# A nanobody against the biotin carboxyl carrier protein

An exposed β-strand offers a binder backbone hydrogen bonds, but water satisfies these too, so pairing with it also calls for side chains that fit the surrounding surface. Here that surface mixes aliphatic and charged residues and belongs to the biotin carboxyl carrier protein of bacterial acetyl-CoA carboxylase. All structures and binding effects are computed predictions, with no experimental measurement.

Target: MVGTYYGSASPNSDPFVVEGQEVKVGDTLCIIEAMKMMNQIESDKSGRISKILVENGNPVEFDQILFIIE

Starting nanobody: QVQLQESGGGLVQAGGSLRLSCAASGGTSSIFAMGWFRQAPGKEREFVAASVWSSGRTYYADSVRGRFTISRDNAKNTVYLEMNSLKPEDTAVYYCAAFGRGSGRSGLVVTVDFWGQGTQVTVSS

Structure prediction before any mutation:
Amino acid sequence: MVGTYYGSASPNSDPFVVEGQEVKVGDTLCIIEAMKMMNQIESDKSGRISKILVENGNPVEFDQILFIIE
Amino acid sequence: QVQLQESGGGLVQAGGSLRLSCAASGGTSSIFAMGWFRQAPGKEREFVAASVWSSGRTYYADSVRGRFTISRDNAKNTVYLEMNSLKPEDTAVYYCAAFGRGSGRSGLVVTVDFWGQGTQVTVSS
Repeated sequence: MVGTYYGSASPNSDPFVVEGQEVKVGDTLCIIEAMKMMNQIESDKSGRISKILVENGNPVEFDQILFIIE
Repeated sequence: QVQLQESGGGLVQAGGSLRLSCAASGGTSSIFAMGWFRQAPGKEREFVAASVWSSGRTYYADSVRGRFTISRDNAKNTVYLEMNSLKPEDTAVYYCAAFGRGSGRSGLVVTVDFWGQGTQVTVSS
């Protein structure tokens, strides 16, 4: 996916997840905006967010790691 | 089962350099990326660096950017961490990690599927 990463639903909202947070399958992790379309990215794994490798508002590229879950 | 074997840890003076290696064996076709974490006494294990196996794209924690370099040798199933300008706060057990591909979504969300046993790096003043 190529687009813009957003870590929250809006500029004034709390992040969907933070490092250290436990997540379950289906939890929303971020939004990728492409061509004015907002695509929610959900976790397909359960575990703890070990690292978020992208900053809010930054572009993301094909095959880019965004989240590491342990 | 993937097995990870680290080497290259040890004692080094502040400002010095060290090179860690991690060789993967077993069912290595499942590896999407390899990298390093570290854990200092009394702290949570933290991400250090990663390299995507196919593309070579690299990621670094802010605390090591510009000082550490990760690289890979796909023919040897090995990842390296060149650590330069070492500081006492870099003292930790360094763990090699292998990351699996995310199901259906090309690696945007990865898990650590395998861990090495860890190698101690101690930086003295």

Numbering runs sequentially along each chain and follows no antibody scheme. Binder CDR3 residues 108, 110 and 112 pair through their backbone with the target's L66, F67 and I69. The binder's F32, V52 and Y59 surround target I65, while its framework meets target K51, L53, I68 and E70. Each design is compared with the baseline, the best design so far, and its mutations are discarded unless it becomes the new baseline.

## The CDR3 strand and its CDR2 flank

G102→Y/S106→A/V110→I is predicted to be deleterious. Y102 lies against target D44 and hydrogen-bonds to the backbone of target E42, but the binder's S103 loses its hydrogen bond to D44. I110 keeps the contacts of valine and A106 only grazes the target, so the cause is unclear.

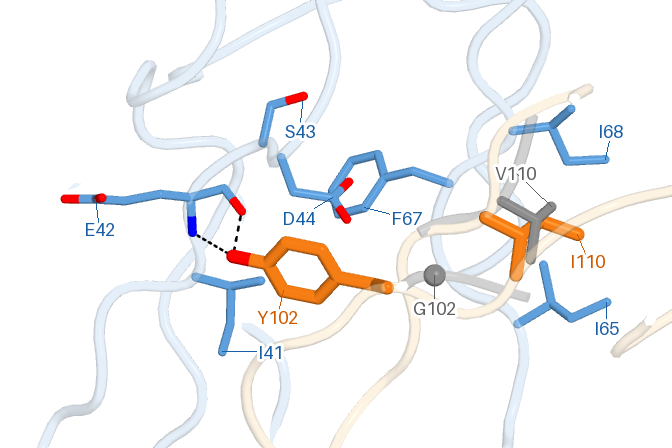
V110→I and G102→Y near target E42, D44, I65 and I68, with old side chains gray, new ones orange and target residues blue. Only one of the repeated predictions is pictured each time, with dashes for its possible hydrogen bonds; a bond that most other predictions lack is treated as absent in the text.

R57→K/V110→Q is expected to hurt. Lysine does not keep the salt bridge to target E61. Q110 preserves the strand pairing but loses target I68, and its amide is probably a poor match for this aliphatic patch.

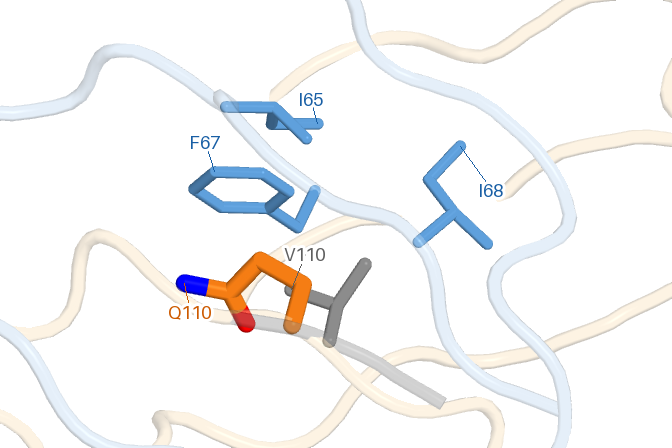
V110→Q beside target I65, F67 and I68.

L108→F/T111→A is predicted to be beneficial and becomes the baseline. Leucine rested only on target L66, whereas the larger ring also reaches I41 and V60. A111 stays against target K45 but loses I69. Fuller burial at 108 is a plausible source of the gain, although the mutations are not separated.

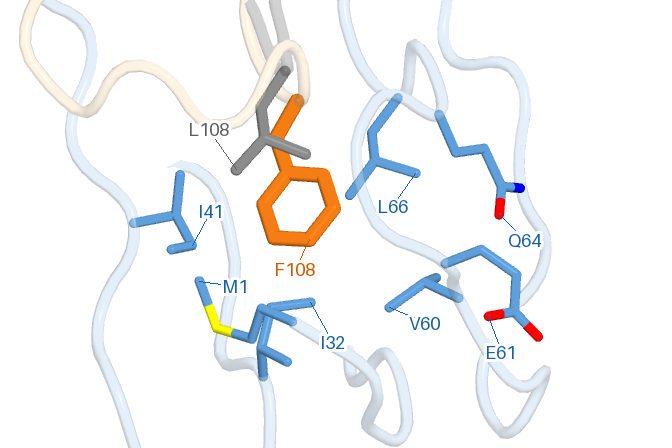
L108→F among target I32, I41, V60 and L66.

For A33→W/R57→F, the prediction is strongly deleterious. W33 leans on target I65, and F57 spreads over target E61, D63 and Q64, a polar surface that offers a ring little. The salt bridge from binder R45 to target E70 and the contact of binder F99 with target I68 both disappear, suggesting that the added bulk shifts the interface.

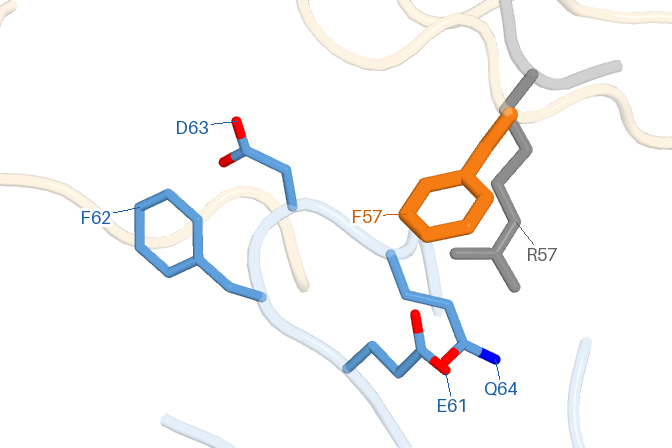
R57→F beside target E61, D63 and Q64.

V52→I/W53→L/F99→L is expected to help greatly and is carried forward. I52 and L99 meet the same target residues as before, I65 and I68 respectively, and binder position 53 remains without a stable partner. F108 gains a backbone hydrogen bond with target Q64, and A111 reaches target I69. CDR3 may be better seated, but these modest changes do not account well for so large an effect.

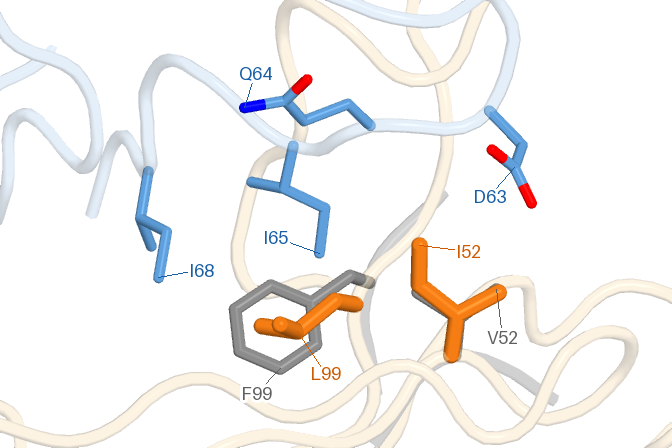
V52→I and F99→L with target I65 and I68.

R57→N/G102→K is predicted to be neutral, so the baseline stands. N57 gives up the salt bridge to target E61 and the contact with Q64, while K102 settles against target D44. Either the bridge is worth little or the lysine compensates.

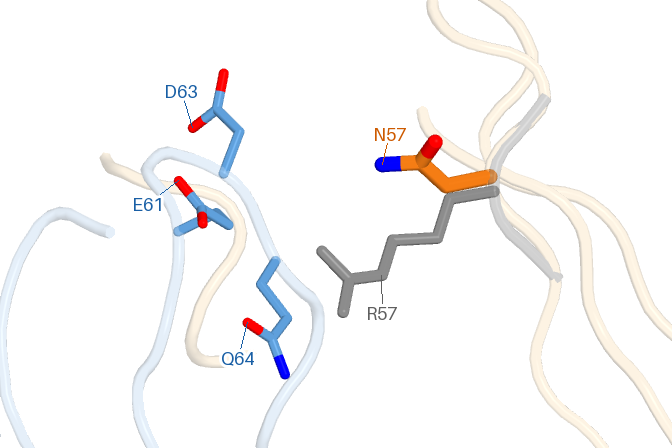
R57→N near target E61, D63 and Q64.

## The hydrophobic pocket and the strand edge

R57→M/F108→I is expected to hurt. Methionine keeps target Q64 but cannot form the salt bridge to E61. I108 loses target V60 and the backbone bond with Q64, consistent with a side chain too small for the pocket.

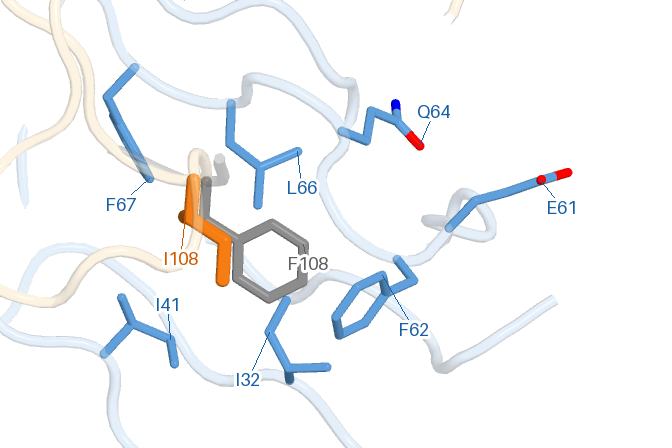
F108→I with target I32, I41, Q64 and L66.

The prediction for F108→L/V112→A is deleterious. L108 loses target V60 and the backbone bond with Q64, while A112 keeps its backbone pairing with target I69. The visible losses thus lie at 108, though alanine's lower strand propensity could contribute.

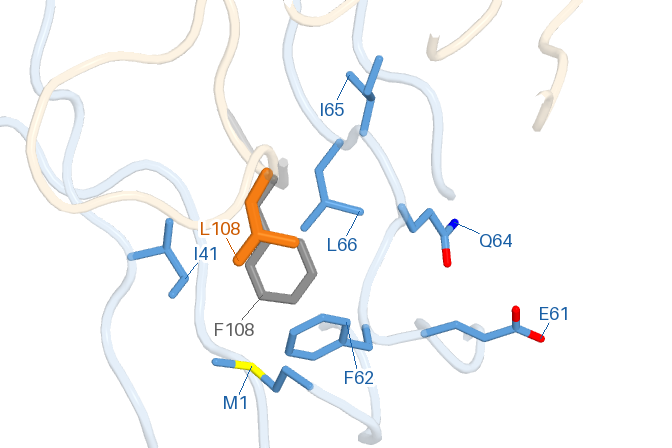
F108→L with target I41, Q64 and L66.

I52→K/V112→Y is predicted to be deleterious. K52 hydrogen-bonds to the backbone of target D63 but brings a charge beside the hydrophobic I65. Y112 adds contacts with target I68 and E70, while binder W115 loses E70 and F108 loses its bond to target Q64. The new contacts seem to come at the expense of existing ones.

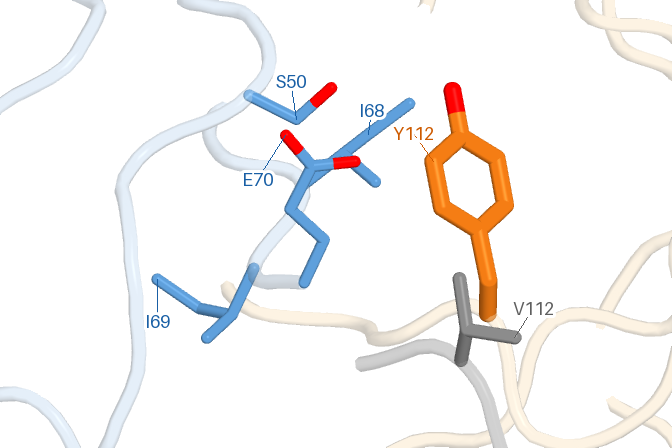
V112→Y beside target I68, I69 and E70.

R101→P/F108→L/A111→S is expected to hurt. Position 101 has no lasting partner as either residue. Of the pocket side chains, L108 retains only target L66, and S111 loses target I69, thinning the nonpolar contact along the strand.

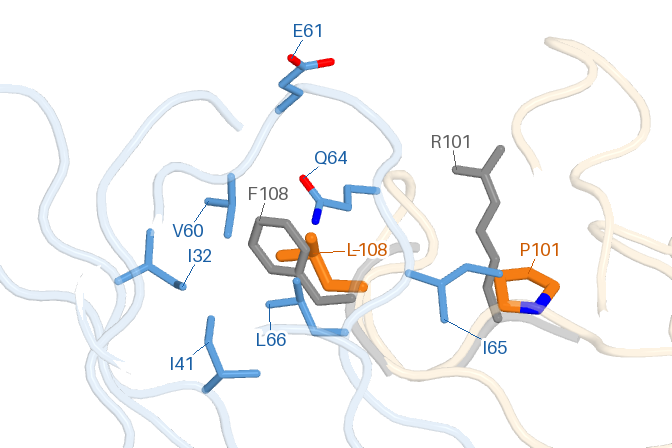
F108→L and R101→P, shown with target I32, I41, V60 and L66.

F108→L/A111→S is predicted to be deleterious. The same pocket and I69 contacts are lost as in the preceding design, so the proline is not needed to explain that result.

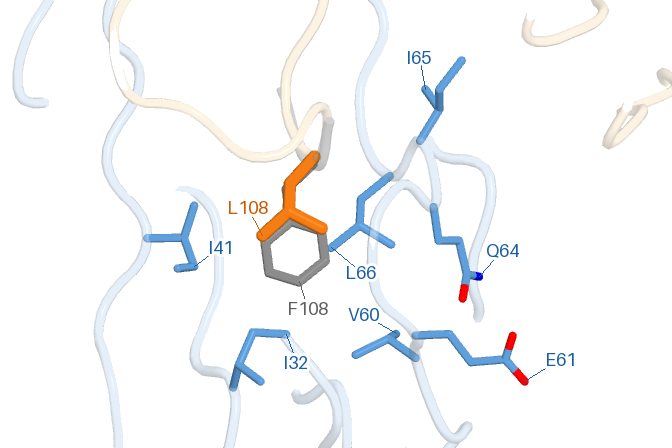
F108→L among target I41, V60, Q64 and L66.

G107→N/F108→L is expected to hurt severely. N107 lies against target D63, where glycine only skimmed the neighbouring residues, and L108 lacks target V60 and the bond to Q64. Asparagine may compound the poorer pocket fit, but its share cannot be isolated.

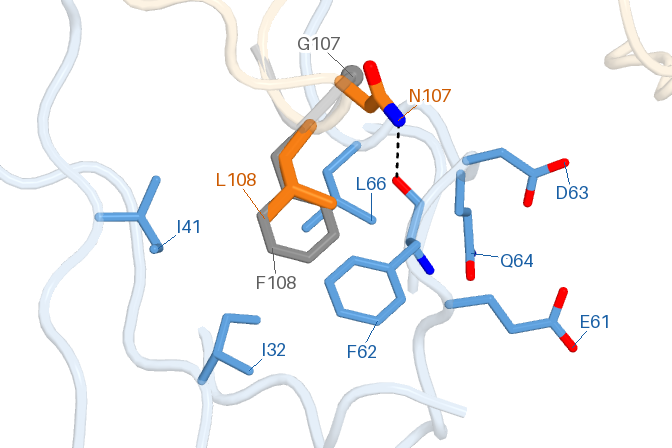
F108→L and G107→N near target I41, D63, Q64 and L66.

With S103→G/V109→N, a strongly deleterious effect is predicted. Position 103 remains marginal to target D44. Valine sat between target L29 and I69, whereas N109 trades I69 for F67 and hydrogen-bonds to the backbone of target E42. That bond probably fails to repay the cost of placing an amide among hydrophobic side chains.

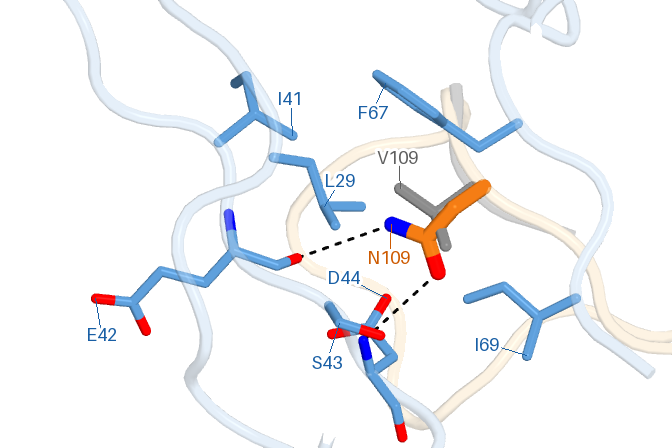
V109→N among target L29, E42, F67 and I69.

## The CDR3 loop and the polar rim

G107→Q/D113→S is predicted to be neutral and is not retained. Neither new side chain engages the target consistently. Binder R105 and S106 gain hydrogen bonds to the backbone of target E42, perhaps offsetting lost contacts with target L53, Q64 and I68. Glycine therefore does not appear essential at 107.

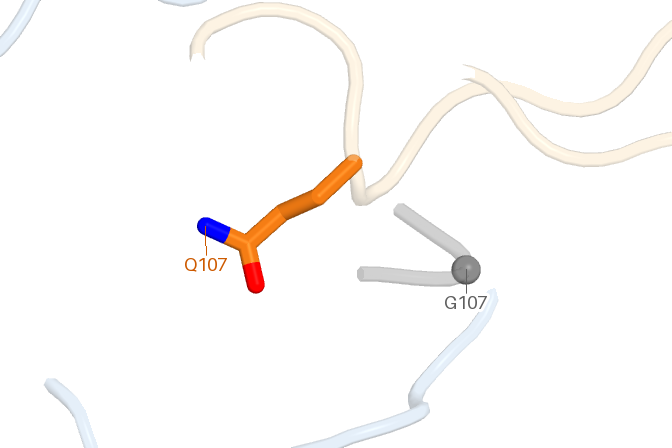
G107→Q, with the old binder laid onto the new pose and no target residue close enough to be drawn.

L99→Y/A111→S is expected to hurt considerably. Y99 still meets target I68, but S111 loses target I69, F108 its bond to target Q64, and W115 its contact with target E70. Together with the earlier F99→L design, this hints that a ring fits less well than leucine at 99, though neither change is tested alone.

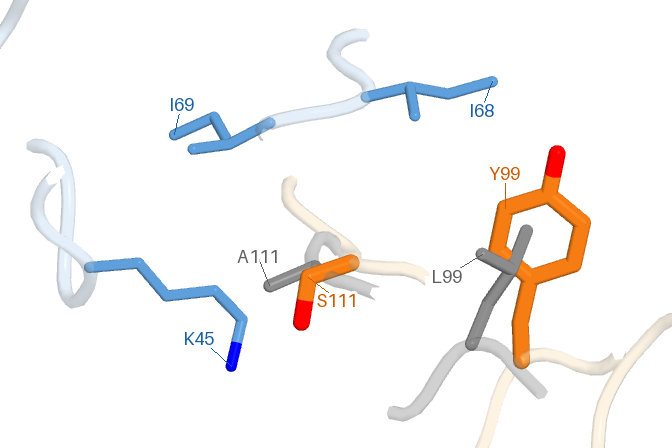
A111→S and L99→Y with target K45, I68 and I69.

S55→T/G102→R is predicted to be beneficial and becomes the baseline. T55 merely brushes target D63. R102, in place of a glycine that was hardly in contact, forms a salt bridge and a backbone hydrogen bond with target D44, despite lying near the like-charged K45. Neither tyrosine nor lysine made these bonds, which makes them a plausible source of the gain.

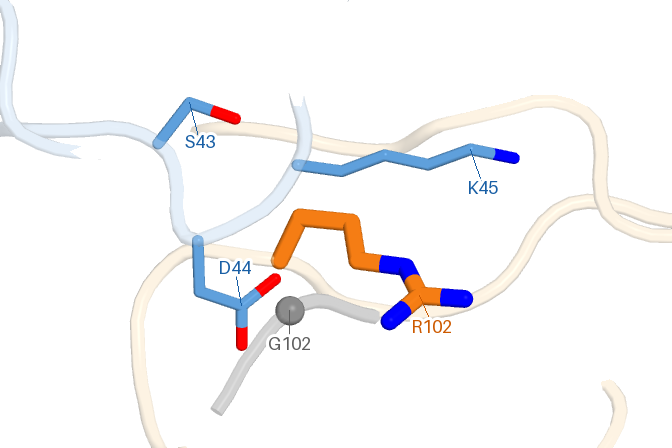
G102→R beside target S43, D44 and K45.

T55→G/V112→I is predicted to be neutral, leaving the baseline in place. I112 adds contacts with target I68 and E70, but the salt bridge from binder R45 to E70 is lost. G55 makes no stable contact, and the result suggests that threonine contributes little there.

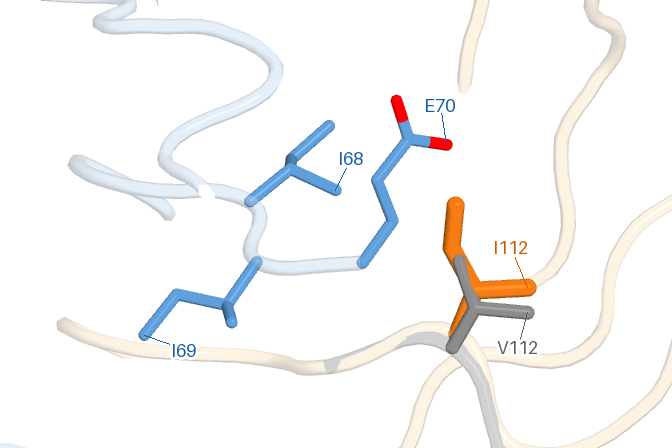
V112→I beside target I68, I69 and E70.

## The surface around target residues 60–66

Y59→K/F108→E is predicted to be strongly deleterious. K59 loses both the contact with target I65 and the hydrogen bond to its backbone. The baseline F108 touches target I32, I41, V60, F62 and L66, whereas glutamate abandons these side chains, sits near the like-charged target D63 and keeps only part of the strand pairing. Both mutations put charge where an aromatic ring covered nonpolar surface, which probably explains the large loss.

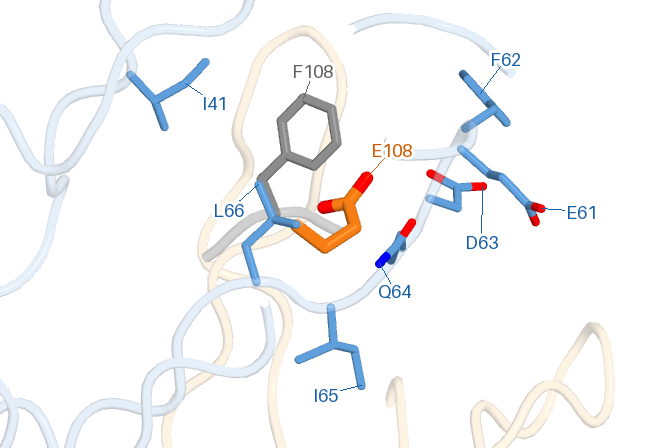
F108→E near target I41, F62, D63 and L66.

R105→Y/F108→L is expected to hurt markedly. Y105 finds no lasting partner, where arginine grazed target F62. L108 retains only target L66 in the pocket, and R102 loses its backbone bond with target D44, suggesting a wider loosening of CDR3.

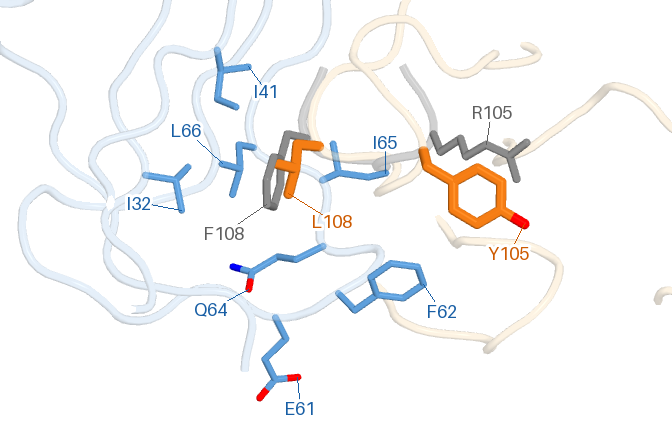
F108→L and R105→Y, shown with target I32, I41, F62 and L66.

## What the target asks of a binder

The best design carries V52→I/W53→L/S55→T/F99→L/G102→R/L108→F/T111→A. It is predicted to be far better than the starting nanobody, and its interface is modelled with confidence.

Best design: QVQLQESGGGLVQAGGSLRLSCAASGGTSSIFAMGWFRQAPGKEREFVAASILSTGRTYYADSVRGRFTISRDNAKNTVYLEMNSLKPEDTAVYYCAALGRRSGRSGFVVAVDFWGQGTQVTVSS

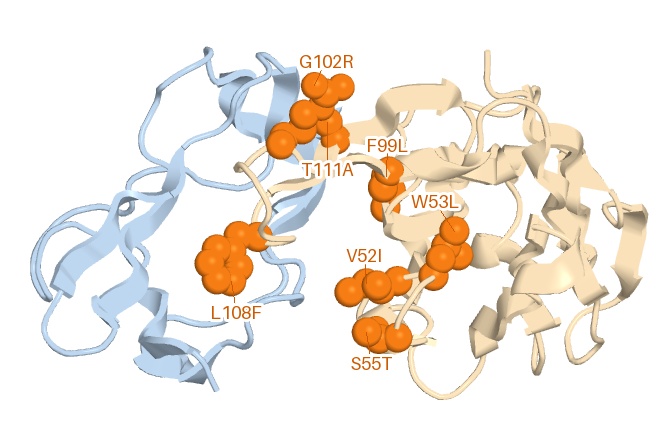
The whole final complex, with the target pale blue, the binder pale orange and side chains that differ from the start as orange spheres.

The predictions favor a CDR3 strand paired with the target backbone from Q64 to I69 and anchored by phenylalanine at 108, in the pocket of target I32, I41, V60, F62 and L66. Every design that replaces this ring fares worse, although each also carries another mutation. Along the strand they favor compact nonpolar residues: valine at 109 against target L29 and I69, valine at 110 against I65 and I68, and alanine at 111 against I69.

Around the strand, the favored binder covers target I65 with F32, I52 and Y59, rests F47 on target L53 and I68, and has leucine at 99. Its charges sit at the rim, with R102 opposite target D44 and the framework's E44 and R45 opposite target R48 and E70. Binder positions 55 and 107 appear more tolerant.

The predictions disfavor smaller or charged side chains at 108, polar ones at 109–111, and lysine beside target I65. They also caution against added aromatic bulk at 33, 57, 99 or 112, since those designs all lose contacts elsewhere in the interface.